# A nanobody against UPF0225 protein SAMN02745752_01786

The target was UPF0225 protein SAMN02745752_01786, from Gammaproteobacteria.

Target sequence: MNHQPIPCPCGSGKNLANCCQPLHQGEAARTPEQLMRSRYSAYVLQLADYLLDTWHPETRPKGMNFIDNPDWQKLEVLSSGQQGTRGQVHFKAWYTTPKGLRCLEEKSGFIKQKGRWYYHSGLILEP

Starting nanobody, numbered sequentially along the chain: EVQLLESGGGEVQPGGSLRLSCAASGFTYWPLPSSWYRQAPGKQREWVSVITSNESTEYAESVKGRFTISRDNAKNTLYLQMSSLRAEDTAVYYCAKSRRTIFSRSESDISYWGQGTLVTVKP

All structures and binding effects here were model predictions, and experiments might show otherwise.

## Trial 1

Arg99Lys with Thr101Met gave a large predicted loss against the starting design, the first parent. Both original CDR3 residues had made backbone hydrogen bonds to a target strand, Arg99 with Ile124 and Thr101 with Gly122. The variant could not be placed reliably, and neither replacement could be blamed alone.

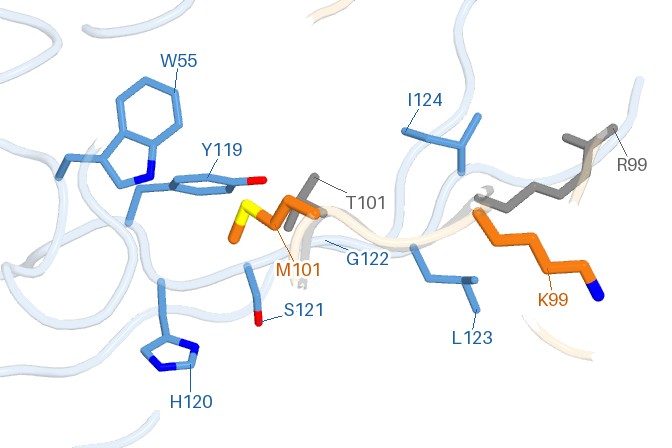
Arg99Lys and Thr101Met overlaid on the parent's pose near target Gly122 and Ile124, with old side chains gray, new ones orange and target residues blue. Throughout, dashed lines are the polar contacts of just the one model drawn; the text follows the consensus of the predictions, so the two can differ.

## Trial 2

Compared with the parent, the Tyr29Ala and Asn54Ser variant was predicted to bind more weakly. Tyr29 in CDR1 had only grazed target Asp68, and Asn54 in CDR2 the target's Arg60 to Lys62 loop. Such light contacts did not explain the loss, and the new pose was uncertain.

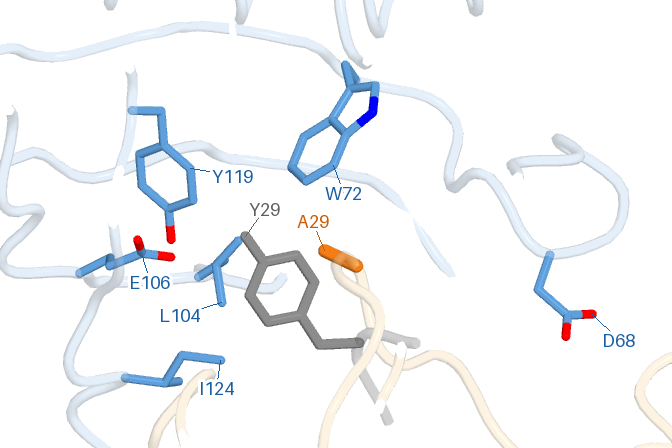
Tyr29Ala beside target Asp68, Leu104 and Ile124.

## Trial 3

For Trp30Gln with Asn54Asp, predicted affinity was far lower than the parent's. Trp30 in CDR1 had just brushed target Tyr43, Asn54 was similarly peripheral, and the variant had no dependable pose. Losing a large aromatic surface may have mattered, but that replacement was not isolated.

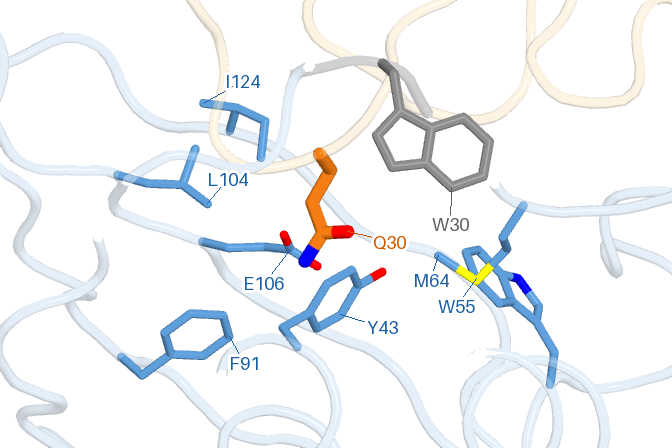
Trp30Gln overlaid on the parent's pose near target Tyr43, Trp55 and Met64.

## Trial 4

Arg99Tyr appeared to leave computed affinity much lower. Arginine had lain against target Leu123 and Ile124, whereas tyrosine gave no trustworthy pose. A rigid ring may be a poor substitute for a flexible, charged chain along this strand.

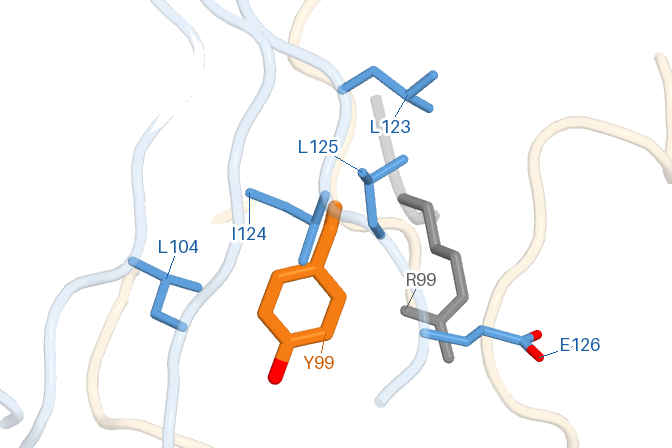
Arg99Tyr overlaid on the parent's pose near target Leu123 and Ile124.

## Trial 5

On this prediction, Arg99Met made binding far weaker. Methionine kept much of the flexible reach that arginine had laid against target Leu123 and Ile124, yet no convincing complex emerged. That suggested a need for the charged tip too.

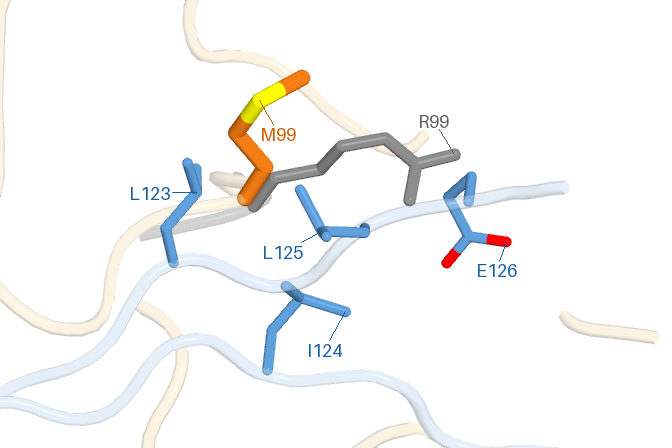
Arg99Met beside target Leu123, Ile124 and Glu126.

## Trial 6

The computed verdict on Arg99Trp was a heavy loss. Arginine's packing and backbone bond at target Ile124 gave way to an uncertain pose. As with tyrosine, aromatic bulk seemed unable to stand in for arginine.

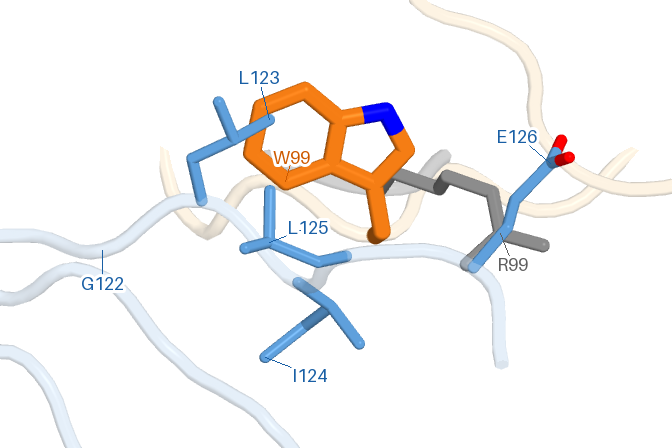
Arg99Trp overlaid on the parent's pose along target Gly122 to Glu126.

## Trial 7

Set against the parent, Ser111Arg was predicted to bind more tightly, and it became the new parent. This CDR3 serine had scarcely reached target Glu126, while arginine rested on target Ile124, probably thanks to its longer aliphatic stem. Elsewhere, binder Ser53 met target Pro61 and binder Arg99 added a hydrogen bond to the Ile124 backbone, although binder Ile102 left target Thr59.

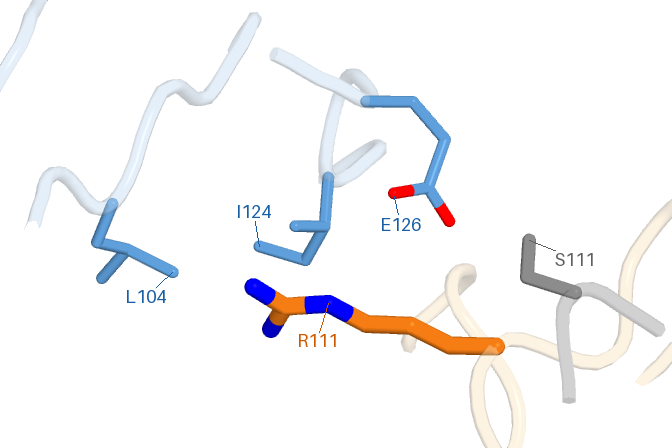
Ser111Arg beside target Leu104, Ile124 and Glu126.

## Trial 8

With Asn54Trp and Arg100Phe, modelled affinity fell far below the parent's. Asn54 had hydrogen-bonded to the backbone of target Glu58, and Arg100 in CDR3 had leaned on target Leu123. Either aromatic could have disturbed these contacts, but the variant's placement was too doubtful to tell.

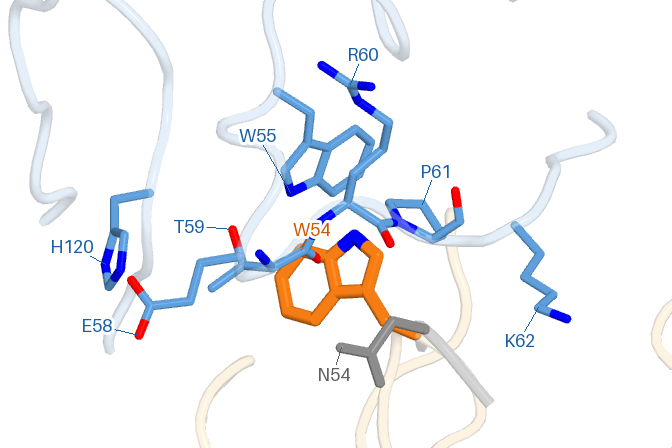
Asn54Trp overlaid on the parent's pose along target Glu58 to Lys62.

## Trial 9

Ser53Val with Glu55Trp seemed to leave predicted affinity much lower. In the parent's CDR2, Ser53 had touched target Pro61 and shared a backbone hydrogen bond with target Lys62, against which binder Glu55 also lay. No reliable pose remained, perhaps because this target loop suited small or polar partners.

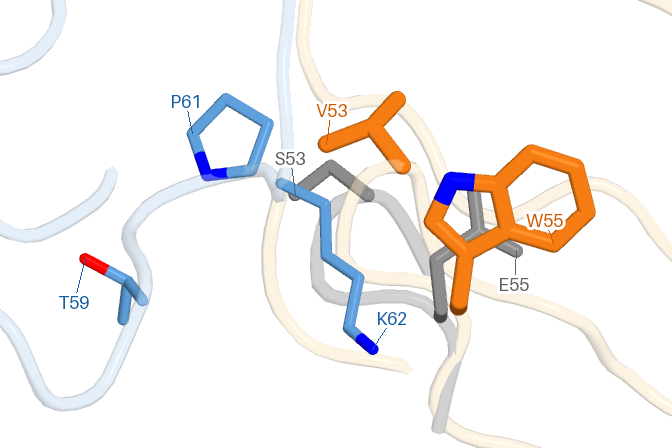
Ser53Val and Glu55Trp overlaid on the parent's pose near target Pro61 and Lys62.

## Trial 10

As modelled, Arg99Ile weakened binding greatly. In this parent, Arg99 had contacted target Leu123, bonded to the target's Ile124 backbone and formed a salt bridge with its Glu126. Isoleucine, branched and uncharged, could not supply that bridge, and its pose was unresolved.

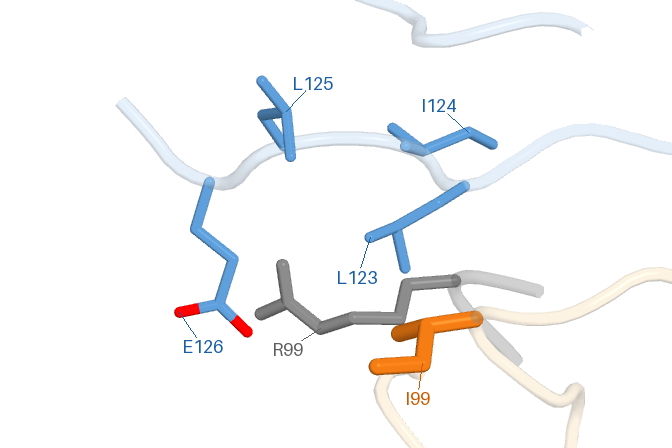
Arg99Ile beside target Leu123, Ile124 and Glu126.

## Trial 11

Arg111Leu brought a large predicted gain and was carried forward. Leucine kept arginine's contact with target Ile124 and added target Pro127. Taken together, serine, arginine and leucine suggested that this position rewarded nonpolar packing and had no need of a positive charge.

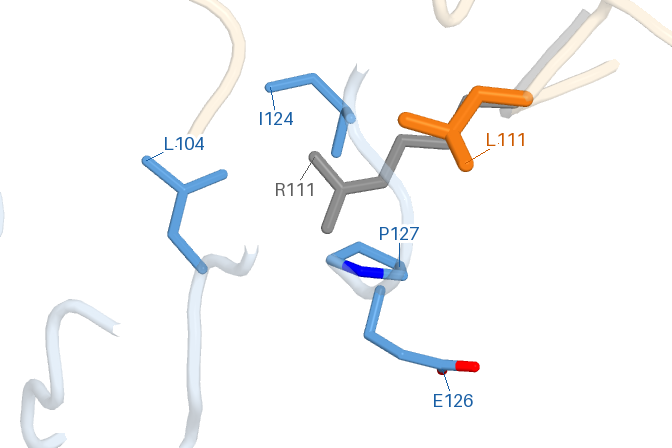
Arg111Leu beside target Ile124, Glu126 and Pro127.

## Trial 12

Relative to the new parent, Arg99Thr with Ile102Arg was expected to bind far more weakly. Arg99 had engaged target Leu123 and Ile124, and Ile102 had sat against target Ser121. Shortening one side chain or charging the other might have unsettled CDR3, but there was no credible pose to inspect.

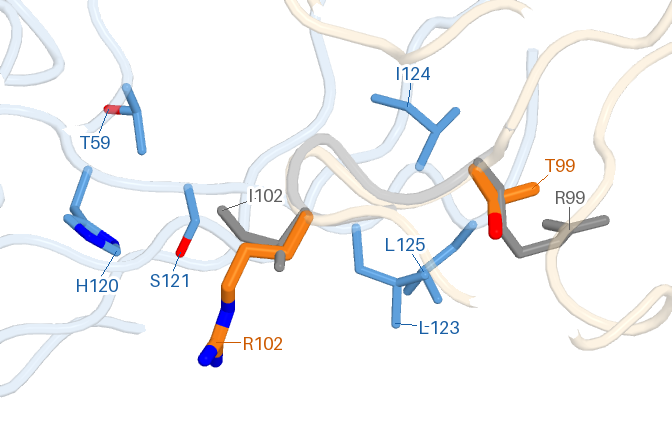
Arg99Thr and Ile102Arg overlaid on the parent's pose near target Ser121, Leu123 and Ile124.

## Trial 13

For Arg99Met, now alongside Leu111, predicted affinity was again far lower, and the pose uncertain. Methionine could not reproduce arginine's side-chain hydrogen bond to the backbone of target Ile124. The better packing at binder position 111 apparently did not compensate.

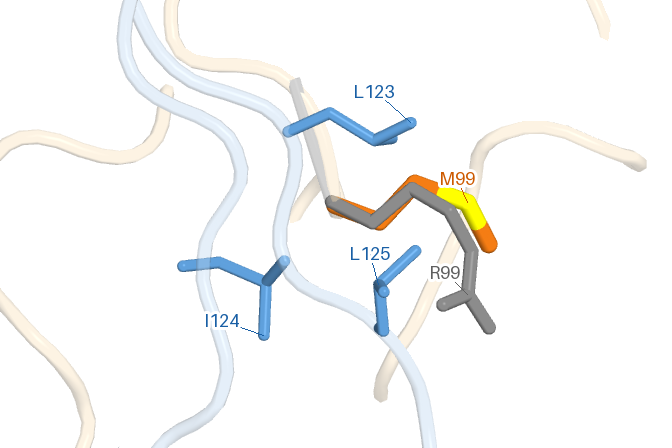
Arg99Met beside target Leu123, Ile124 and Leu125.

## Trial 14

Phe27Trp appeared to lower modelled affinity. This CDR1 phenylalanine had nestled against target Pro70, Trp72 and Tyr95, and tryptophan kept those while reaching target Asp68 and Leu104. However, hydrogen bonds from binder Thr28 to target Asp68 and from binder Asn54 to the target's Glu58 backbone disappeared. The larger ring may have bought its extra contact by shifting the binder.

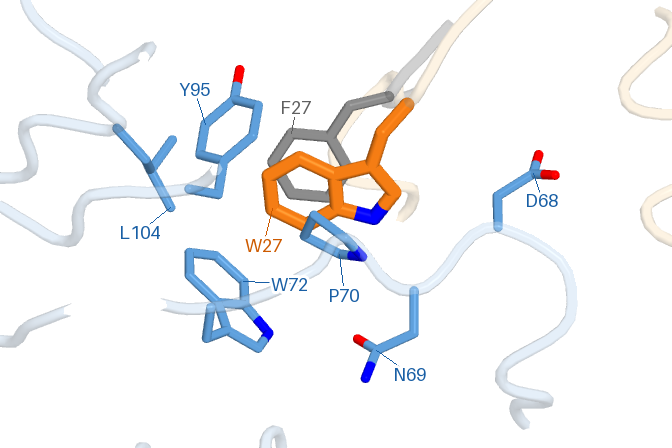
Phe27Trp among target Pro70, Trp72, Tyr95 and Leu104.

## Trial 15

By this prediction, Pro31Tyr with Arg99Lys strengthened binding, and both entered the parent. In CDR1, Tyr31 kept proline's contact with target Trp55 and added a hydrogen bond to target Glu106. Lys99 retained the packing against target Leu123 and the backbone pairing with target Ile124, but lost arginine's other Ile124 contacts.

Binder Trp30 gained target Asn65, and binder Thr101 shifted its packing from target Gly122 to Ser121, while binder Ile102 and Leu111 lost target Ser121 and Pro127, respectively. The new hydrogen bond was a plausible source of the gain, though neither replacement was tried alone. Lysine was at least tolerated here, consistent with a preference for a long, positive side chain.

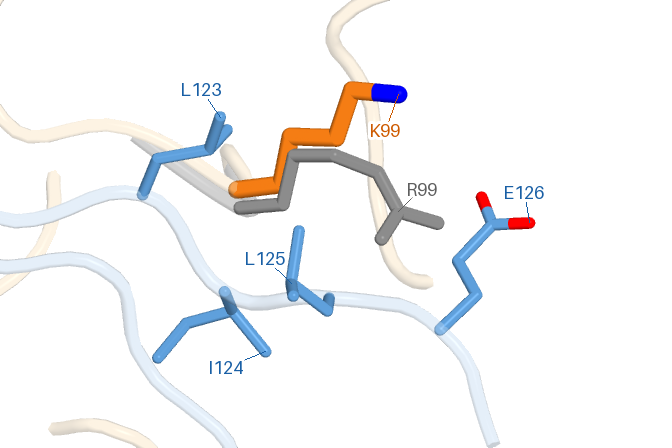
Arg99Lys beside target Leu123, Ile124 and Glu126.

## Trial 16

The predicted verdict on Ser53Leu was a large loss. Leucine still touched target Pro61 and reached target Trp55, but serine's backbone bond with target Lys62 was gone. Binder Thr28 also lost its bond to target Asp68, and binder Trp30 its contact with target Asn65, though binder Thr101 regained packing against target Gly122. The added bulk probably pushed CDR2 out of position.

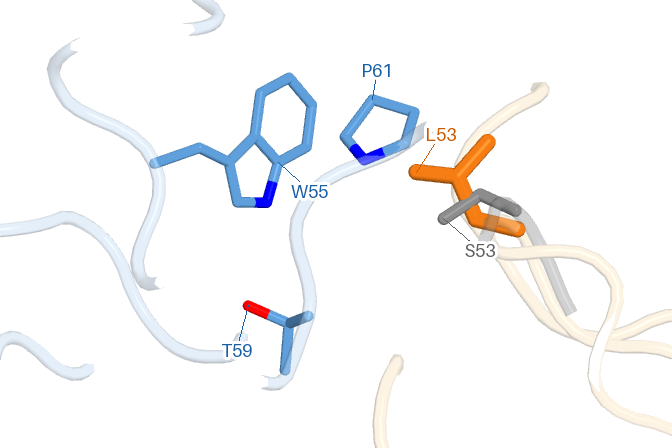
Ser53Leu beside target Trp55, Thr59 and Pro61.

## Trial 17

Next to the parent, Tyr31Phe was predicted to bind more weakly. The ring stayed against target Trp55, but without the hydroxyl its bond to target Glu106 vanished. CDR3 packing also rearranged around target Ser121 and Gly122. Since only the hydroxyl had been removed, the result supported a contribution from that hydrogen bond.

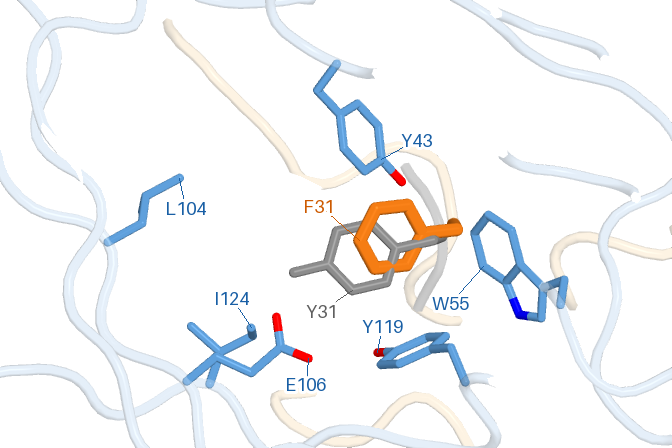
Tyr31Phe beside target Trp55 and Glu106.

## What the target wanted

The best design came from trial 15. It carried Pro31Tyr, Arg99Lys and Ser111Leu relative to the start, and was predicted to bind far better, with a confidently modelled interface.

Final sequence: EVQLLESGGGEVQPGGSLRLSCAASGFTYWYLPSSWYRQAPGKQREWVSVITSNESTEYAESVKGRFTISRDNAKNTLYLQMSSLRAEDTAVYYCAKSKRTIFSRSESDILYWGQGTLVTVKP

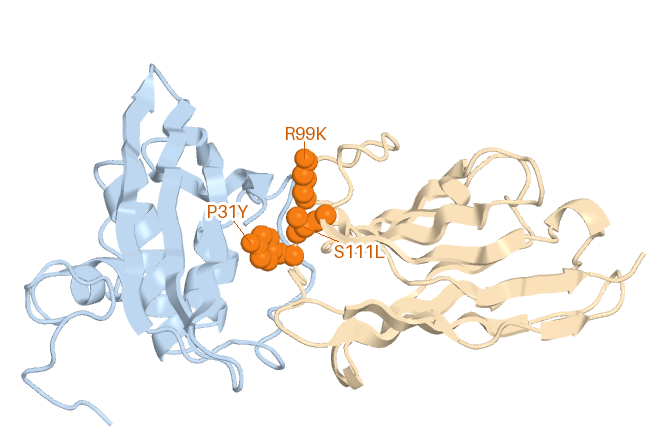
The final complex, with the target pale blue, the binder pale orange and side chains differing from the start as orange spheres.

The predictions favored a CDR3 paired with the target strand, through backbone bonds from binder positions 99 and 101 to target Ile124 and Gly122. Position 99 suited a long, positive side chain, arginine or, in the final setting, lysine. Position 111 did best with nonpolar leucine against target Ile124.

In CDR1, they favored tyrosine at 31, with its ring on target Trp55 and its hydroxyl at target Glu106, and phenylalanine over tryptophan at 27. Binder Tyr29 and Trp30 supplied further aromatic packing, and binder Thr28 bonded to target Asp68. In CDR2, small Ser53 and polar Asn54 suited the backbone of the target's Glu58 to Lys62 loop.

The predictions disfavored aromatic or other uncharged replacements at binder position 99, and extra bulk at 27 or 53, where added packing came at the expense of hydrogen bonds.